# Redesigning a minibinder against a Planifilum amino-acid N-acetyltransferase

The surface covered by the binder ran from the target's N-terminal strand, across a largely hydrophobic face formed by neighbouring helices, to a stretch of loop with exposed backbone. The target was an amino-acid N-acetyltransferase from Planifilum, possibly a single domain of it. The 63-residue binder paired a strand with the target's strand, laid its first helix over the helical face, and followed a second helix with an extended tail along the loop.

Target sequence: MFVIRTAGSGDVPAILRLLQGAGVRQDGVDKHPEHFWVLEEIGDPPRIAGTLGMEIYGRAGLLRSFVVERERWNPQVGVKFFLLALSAARERGIDELYLAAPGFLPLFEAIGFSEVDDAELPEPIRGSEHLREAAGSGETRLMRCRLSQVLAGDEGATSVPREHGNGDEFPGGGGP

Starting binder: MDRIYYIDPNSDGLDVYEESKEIRDLLERVRERLREIIKGMSRDEAKEFIEELDSGEFGKYVI

This is the structural model for those sequences.
Amino acid sequence: MFVIRTAGSGDVPAILRLLQGAGVRQDGVDKHPEHFWVLEEIGDPPRIAGTLGMEIYGRAGLLRSFVVERERWNPQVGVKFFLLALSAARERGIDELYLAAPGFLPLFEAIGFSEVDDAELPEPIRGSEHLREAAGSGETRLMRCRLSQVLAGDEGATSVPREHGNGDEFPGGGGP
Amino acid sequence: MDRIYYIDPNSDGLDVYEESKEIRDLLERVRERLREIIKGMSRDEAKEFIEELDSGEFGKYVI
Repeated sequence: MFVIRTAGSGDVPAILRLLQGAGVRQDGVDKHPEHFWVLEEIGDPPRIAGTLGMEIYGRAGLLRSFVVERERWNPQVGVKFFLLALSAARERGIDELYLAAPGFLPLFEAIGFSEVDDAELPEPIRGSEHLREAAGSGETRLMRCRLSQVLAGDEGATSVPREHGNGDEFPGGGGP
Repeated sequence: MDRIYYIDPNSDGLDVYEESKEIRDLLERVRERLREIIKGMSRDEAKEFIEELDSGEFGKYVI
């Protein structure tokens, strides 16, 4: 049984342990713990088994520091954790999410991310100290998703009967 | 504080206090897409994907 919740200041040591163990940049955790979620395994004592953070730049978000203990990793739990973070980003008015992945590209593609070049990054995202260090740390892939497309479920199927004499549907799949 | 979500690792579905139809539908789409992507992989590609999942003590999914 796991709990997903926003981190508090009391979670900072556990988050830092996870990030340090994974070799991930630790800056910003103690300053803004509310920018992080934790995956807590219920028990006695409870254990913080994972974390995920987000940097917000207007309507763009940079997901960061998605780390989970391998022995606590369950793909269904991990995907639910990530999708809940996407939903929370949308509720905050984020249009596009960015991330740097060291691997697992099929997972992010299945969610709705696509690779992007550094030149395609918005200036606030490109200038992120975290992202610049992540991009320089070896074989990482920069990826982006448009939340309206991911969360609306519009992968080529229309939930509305569009074939009712609307013979020329516009390709703008990001509509309501 | 934002919402608190409870997840059962042994369930195939979303077991949260506030289950959203949107998140459930998205999860089902993600599962189907991932199966299709894996089905289209070469044996070498599938092996590399599995090896990424098994490396180290920590899964580092986003830097």

All structures and binding outcomes here were computed, and none was measured. Each variant was compared with its parent sequence, the best design up to that point. Mutations always refer to the binder.

## Y61L

The Y61L variant was expected to bind about as tightly as the parent sequence, which was kept. In the binder's tail, Tyr61 had made a backbone hydrogen bond with target Phe66 and touched Phe66, Val68, Trp73 and Phe104. Leucine kept only the contacts with the two phenylalanines, suggesting that the ring was dispensable.

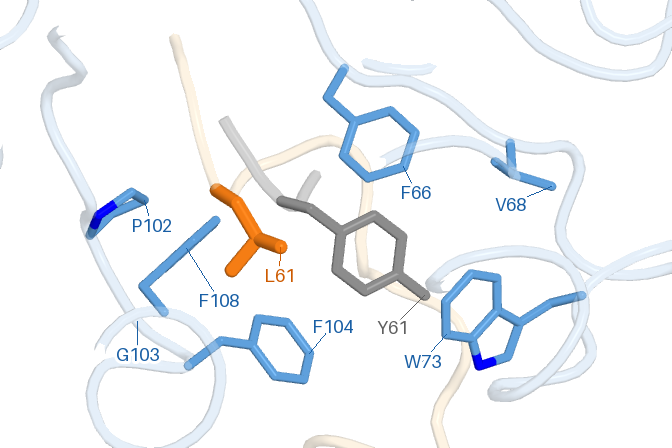
Y61L near target Phe66, Trp73 and Phe104, with the old side chain gray, the new one orange and target residues blue. Only one of the repeated predictions is pictured each time, with dashes for its possible hydrogen bonds; only those that persist from model to model count as bonds in the text.

## L27Y, R31K and E36R

With L27Y, R31K and E36R, predicted binding improved, and this variant became the parent sequence. On the first helix, Leu27 had touched target Lys80 and Leu83, whereas tyrosine spread across Gln76, Val79 and Lys80. Neither Lys31 nor Arg36 held a steady contact, but binder Glu19 gained a salt bridge to target Lys80. The broad ring was a plausible contributor, though it was not tested alone.

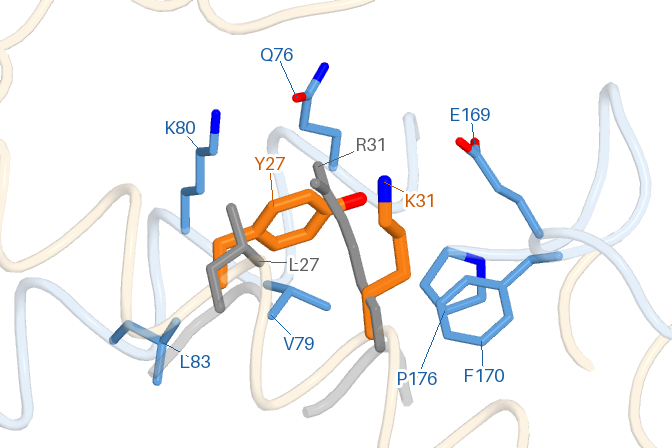
L27Y and R31K, with target Gln76, Val79, Lys80 and Leu83.

## R35P

R35P looked like a far worse binder in the prediction and was dropped. Arg35 had no lasting contact with the target, yet the variant could not be placed reliably. Proline lacks the amide hydrogen needed within a helix, so it probably disrupted the binder's first helix.

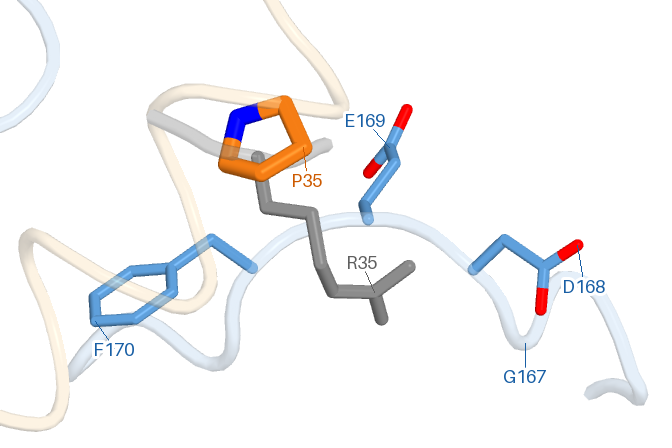
R35P beside target Gly167, Asp168, Glu169 and Phe170.

## I37K and Y61N

The pairing of I37K and Y61N tended to improve modelled binding, and both were carried forward. Lys37 kept isoleucine's contacts with target Pro106, Glu109 and Ala110 and added a salt bridge to Glu109. Lysine suits such a site, with a hydrocarbon stem to lie on the surface and a charged tip to meet the acid. Asn61 gave up tyrosine's contacts with target Phe66, Trp73 and Phe104 and touched Pro102 instead. The pose also shifted, which made the credit hard to divide.

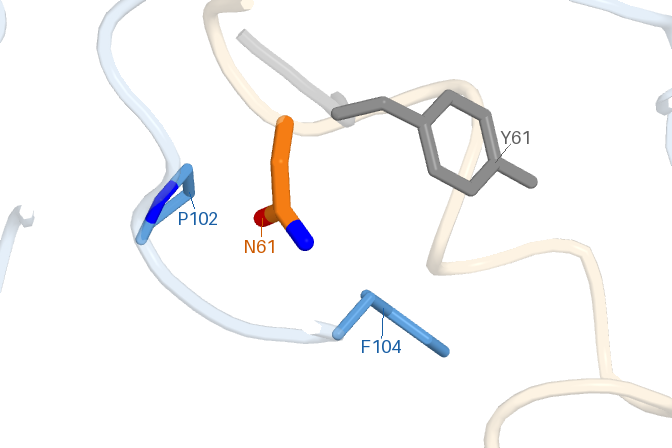
Y61N near target Pro102 and Phe104, with the old binder laid onto the new pose.

## K37E

Given K37E, the binder was predicted to bind more weakly, so lysine stayed. Glutamate still touched target Pro106, but it lost Ala110 and replaced the salt bridge with a negative charge close to Glu109. This single reversal supported the idea that charge mattered here.

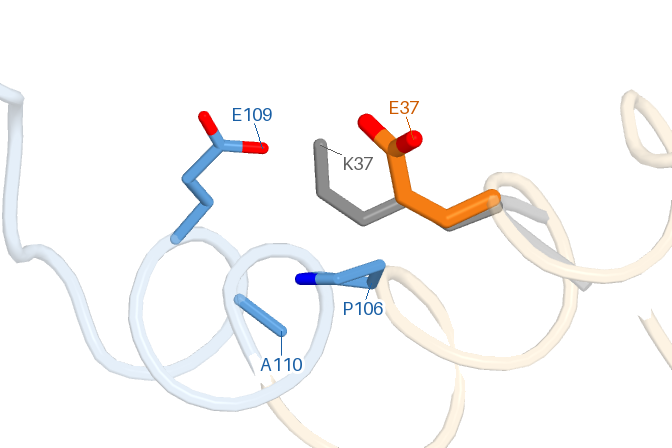
K37E with target Pro106, Glu109 and Ala110.

## D25E and R35K

The D25E and R35K variant was expected to match the parent sequence and was not adopted. Binder Glu25 only grazed target Thr158, while Lys35 rested against Pro171, which arginine had brushed. Both mutations preserved charge and faced the target's probably flexible C-terminal stretch, where little seemed to be at stake.

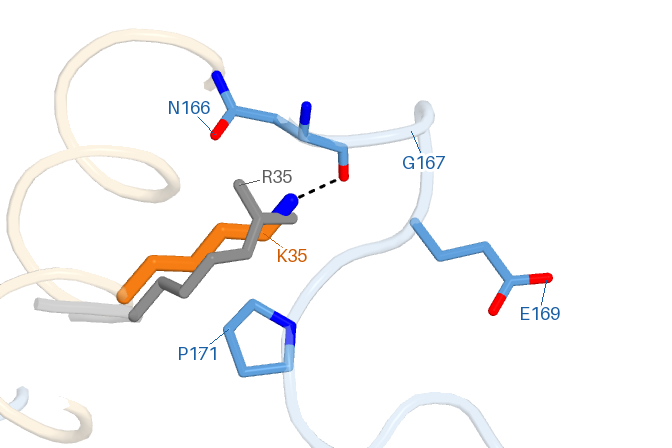
R35K near target Glu169 and Pro171.

## Y5T, Y17H and Y27F

Introducing Y5T, Y17H and Y27F left predicted binding essentially untouched, and the parent sequence stood. Binder Thr5 touched target Leu84 but lacked tyrosine's backbone hydrogen bond with Ile4, and position 17 remained away from the target. Phe27 lost target Phe170 while preserving the contacts with Gln76, Val79, Lys80 and Leu83, suggesting that the hydroxyl contributed little.

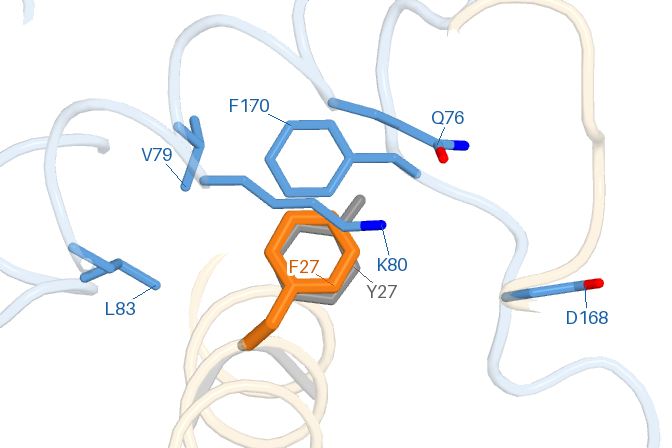
Y27F with target Gln76, Val79, Lys80 and Leu83.

## Y17P

Y17P looked like a better binder in the model and became the parent sequence. Neither residue at this loop position made steady contact with the target. Elsewhere, binder Asp2 gained a hydrogen bond to target Thr6 and a salt bridge to Arg92, while a few hydrophobic contacts disappeared. Proline may have stiffened the loop leading into the first helix, but local contacts did not explain the gain.

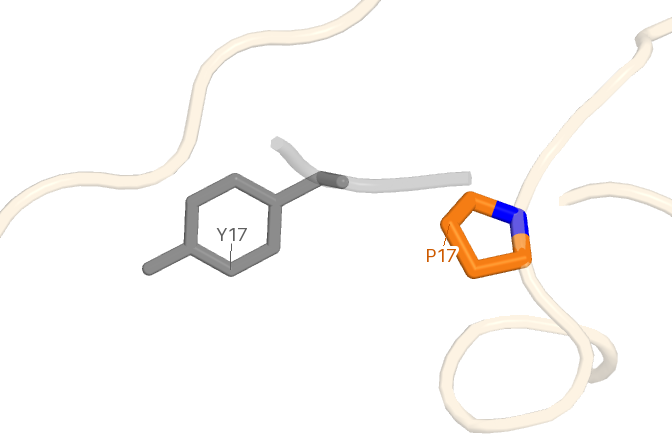
Y17P, with the old binder laid onto the new pose and no target residue close enough to draw.

## V30T

V30T tended to leave computed binding alone and was set aside. Threonine has nearly the same branched shape as valine, and it sat against target Ala110 and Ile111 just as valine had.

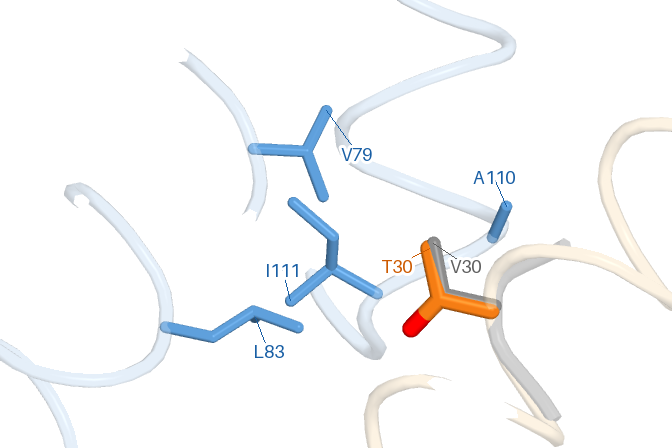
V30T with target Val79, Leu83, Ala110 and Ile111.

## K31Y, R35K and E57R

With K31Y, R35K and E57R, the binder was predicted to bind worse, and the set was rejected. Positions 31 and 35 had no steady contacts before or after. Binder Glu57 had formed a salt bridge with target Arg70 and leaned on Phe104; arginine lost the bridge and scarcely reached the ring. That reversal was the likeliest cause, although it was not isolated and binder Asp2 also lost its contacts.

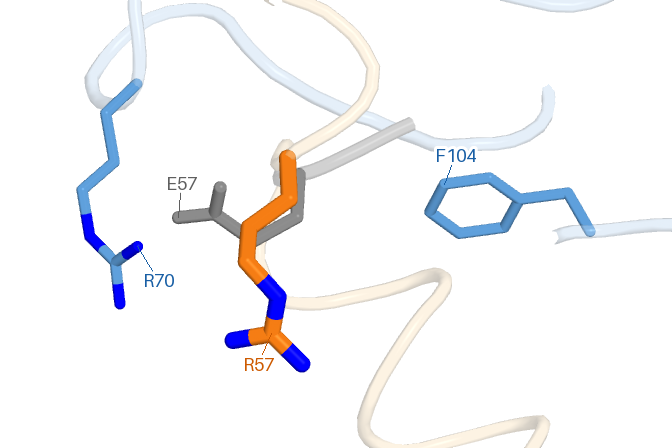
E57R with target Arg70 and Phe104.

## Y27N, E52A and D54H

The Y27N, E52A and D54H variant was expected to bind much more weakly and was discarded. Where binder Tyr27 had covered target Val79, Lys80 and Leu83, the small, polar asparagine reached only Leu83. On the second helix, Ala52 still touched target Phe104, and His54 settled against Pro75. Losing the ring offered the clearest explanation, but the other mutations and lost salt bridges to target Arg92 and Asp154 may have contributed.

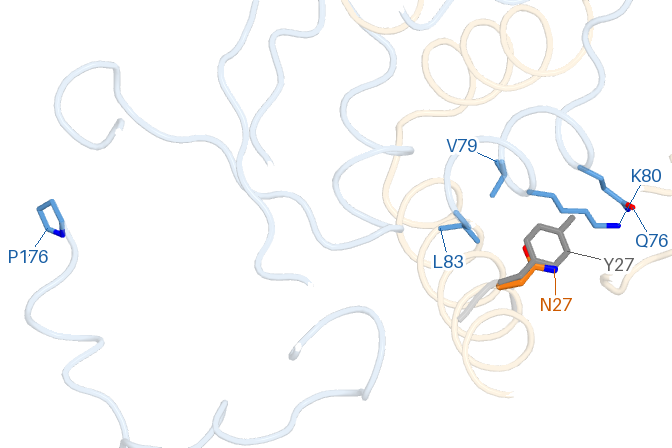
Y27N with target Gln76, Val79, Lys80 and Leu83.

## P9L, V30E and L34I

Combining P9L, V30E and L34I severely compromised predicted binding, and none was kept. In the parent sequence, binder Pro9 had touched target Phe2, Val30 had met Ala110 and Ile111, and Leu34 had met Leu107 and Ala110. The variant gave no dependable arrangement to inspect. Forcing a glutamate into the hydrophobic face was a reasonable suspect, though any of the three could have been responsible.

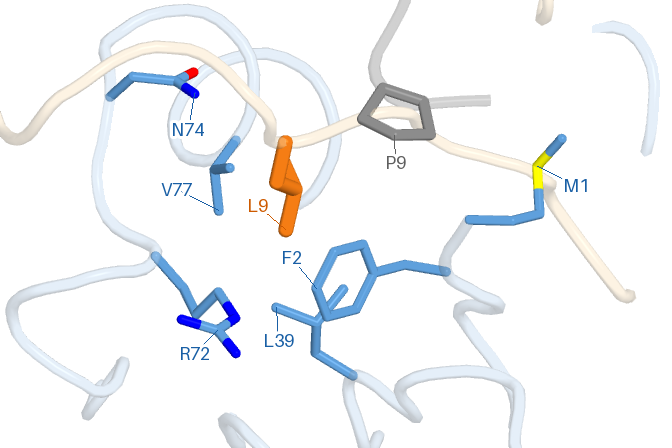
P9L near target Met1, Phe2 and Val77.

## L53F

L53F looked neither better nor worse in the prediction, so leucine remained. On the second helix, phenylalanine kept the backbone hydrogen bond to target Trp73 and the contacts with Pro75 and Phe104, and extended to Val79 and Leu107. There was evidently room for a ring, but the extra contact brought no clear benefit.

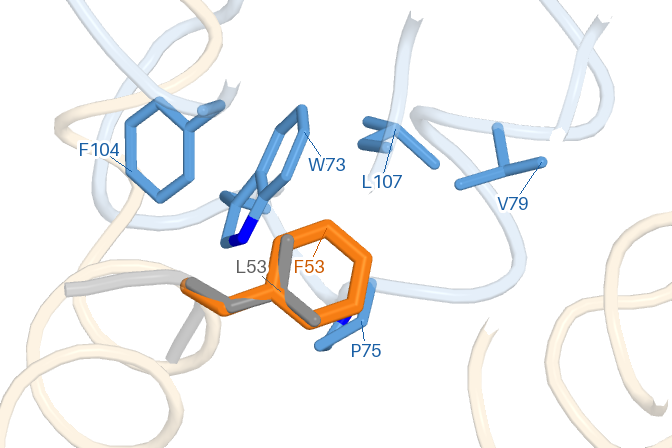
L53F with target Trp73, Pro75, Val79, Phe104 and Leu107.

## N61G

N61G tended to strengthen modelled binding and was carried forward. Asparagine had rested against target Pro102 and Phe104, whereas glycine made a backbone hydrogen bond with Phe66, and binder Gly59 paired with target Val68. Tyrosine had also bonded to Phe66, so glycine was not essential for that. Its flexibility may simply have let the tail follow the target's backbone more easily than asparagine had.

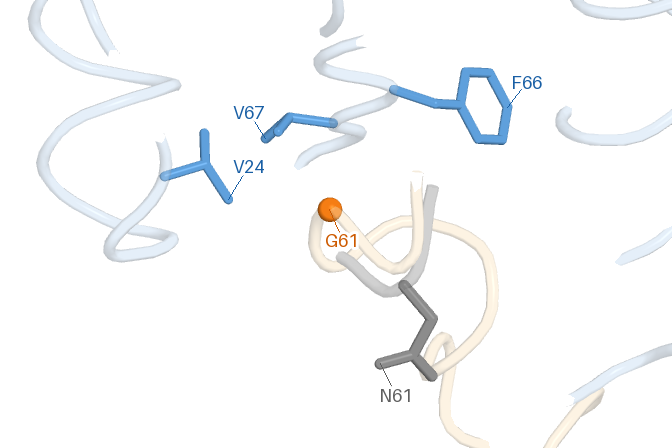
N61G near target Val24, Phe66 and Val67, with the old binder laid onto the new pose.

## F58W

Given F58W, the binder was predicted to hold the target less well, and phenylalanine was retained. By this stage binder Phe58 sat among target Phe66, Trp73, Phe82, Phe104, Leu107 and Phe108. Tryptophan kept most of these neighbours but exchanged Phe82 for Gly78, and binder Leu53 lost target Pro75. The larger ring probably fitted this aromatic pocket less snugly.

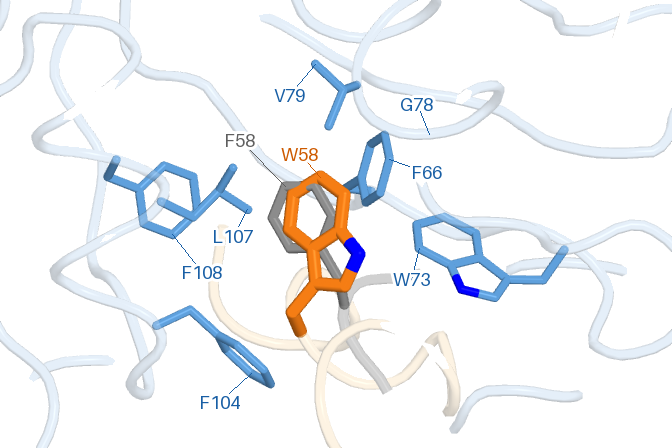
F58W among target Phe66, Trp73, Gly78, Phe104, Leu107 and Phe108.

## I23V, V30T and K60R

The I23V, V30T and K60R variant was expected to bind more tightly and became the parent sequence. Binder Val23 kept isoleucine's contacts with target Leu83, Leu84 and Ser87, while Thr30 held Ala110 and Ile111 but lost Leu83. Arg60, like lysine, lay near the positive charge of target Arg70, but it also rested against that residue and hydrogen-bonded to the Val68 backbone. Binder Glu57 regained its salt bridge to Arg70. The new tail contacts might have explained the gain, though the mutations came together.

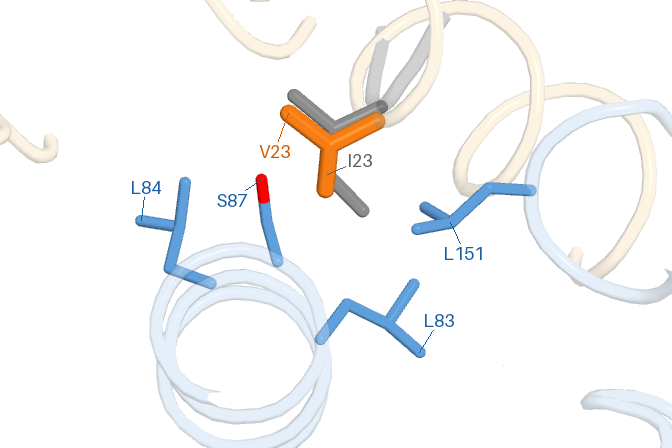
I23V with target Leu83, Leu84, Ser87 and Leu151.

## I7L

With I7L, predicted binding was about the same, and isoleucine stayed. On the binder's strand, leucine preserved the backbone pairing with target Phe2 and the contacts with Ile4, Val77, Lys80 and Phe81, trading a contact with Leu84 for one with Phe2. Either aliphatic shape appeared to fill the site.

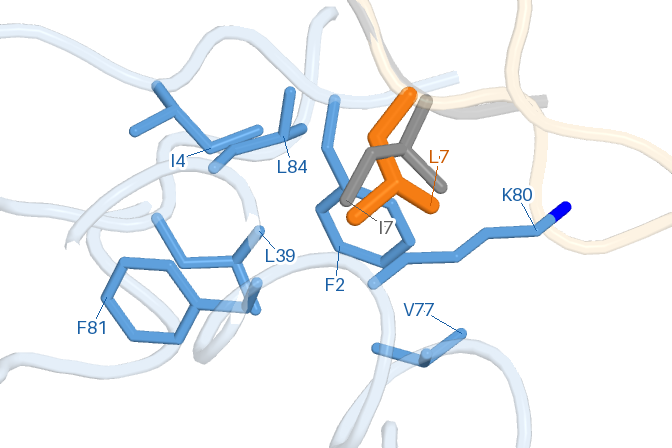
I7L with target Phe2, Ile4, Val77, Lys80, Phe81 and Leu84.

## R60Q

R60Q looked as good a binder as the parent sequence in the model, and did not replace it. Glutamine kept the hydrogen bond to the target's Val68 backbone and the contact with Arg70 while removing the like-charge pairing. A long hydrogen-bond donor seemed sufficient, charged or not.

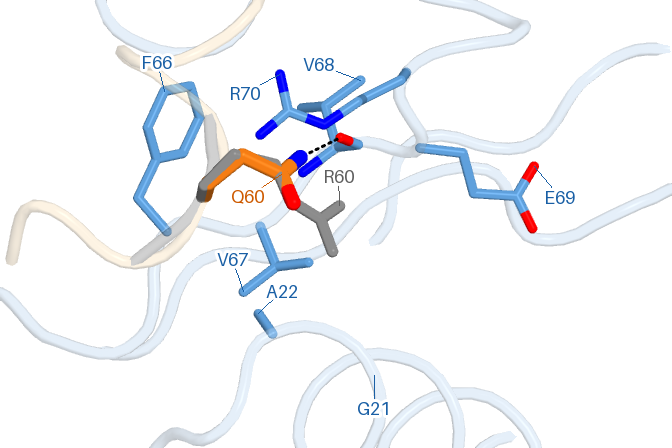
R60Q with target Val68, Glu69 and Arg70.

## T30V

The reversion T30V tended to leave computed binding unchanged, so threonine remained. Valine recovered target Leu83 alongside Ala110 and Ile111. Since the exchange was neutral in both directions, the earlier three-mutation gain probably came from I23V, K60R or both.

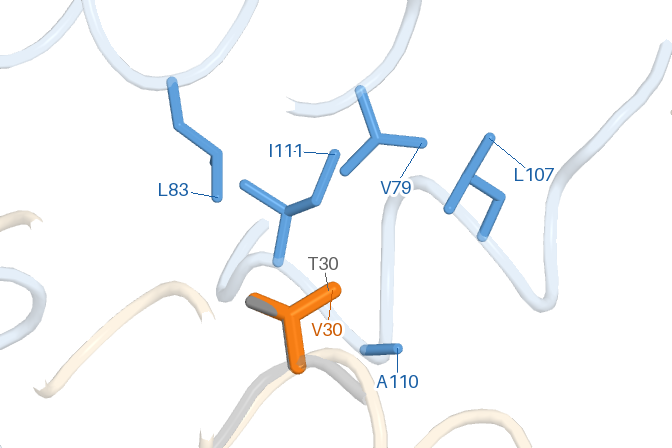
T30V with target Leu83, Ala110 and Ile111.

## The resulting design

The best design carried Y17P, I23V, L27Y, V30T, R31K, E36R, I37K, K60R and Y61G. It was predicted to bind far better than the starting sequence, with a confidently modelled interface.

Final binder: MDRIYYIDPNSDGLDVPEESKEVRDLYERTKERLRRKIKGMSRDEAKEFIEELDSGEFGRGVI

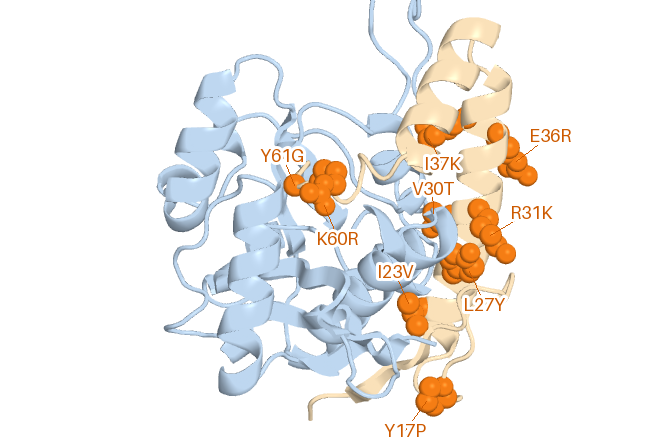
The whole final complex, with the target pale blue, the binder pale orange and side chains that differ from the start as orange spheres.

## What this target wanted

The predictions favored a binder strand paired with target Phe2 and Ile4, with isoleucine or leucine at position 7. Along the first helix, they favored aliphatic side chains at 23, 26 and 34, an aromatic ring at 27 against target Val79, Lys80 and Leu83, and valine or threonine at 30. Lysine suited position 37 opposite target Glu109, and proline suited the loop at 17.

Further along the binder, they favored leucine or phenylalanine at 53, glutamate at 57 facing target Arg70, and phenylalanine at 58 in the aromatic pocket. Arginine or glutamine at 60 and glycine at 61 suited the tail's path along target Phe66 and Val68.

The predictions argued against proline within the first helix, an acid at 37 and tryptophan at 58. Less certainly, because they appeared only in combinations, asparagine at 27, glutamate at 30 and arginine at 57 were also best avoided.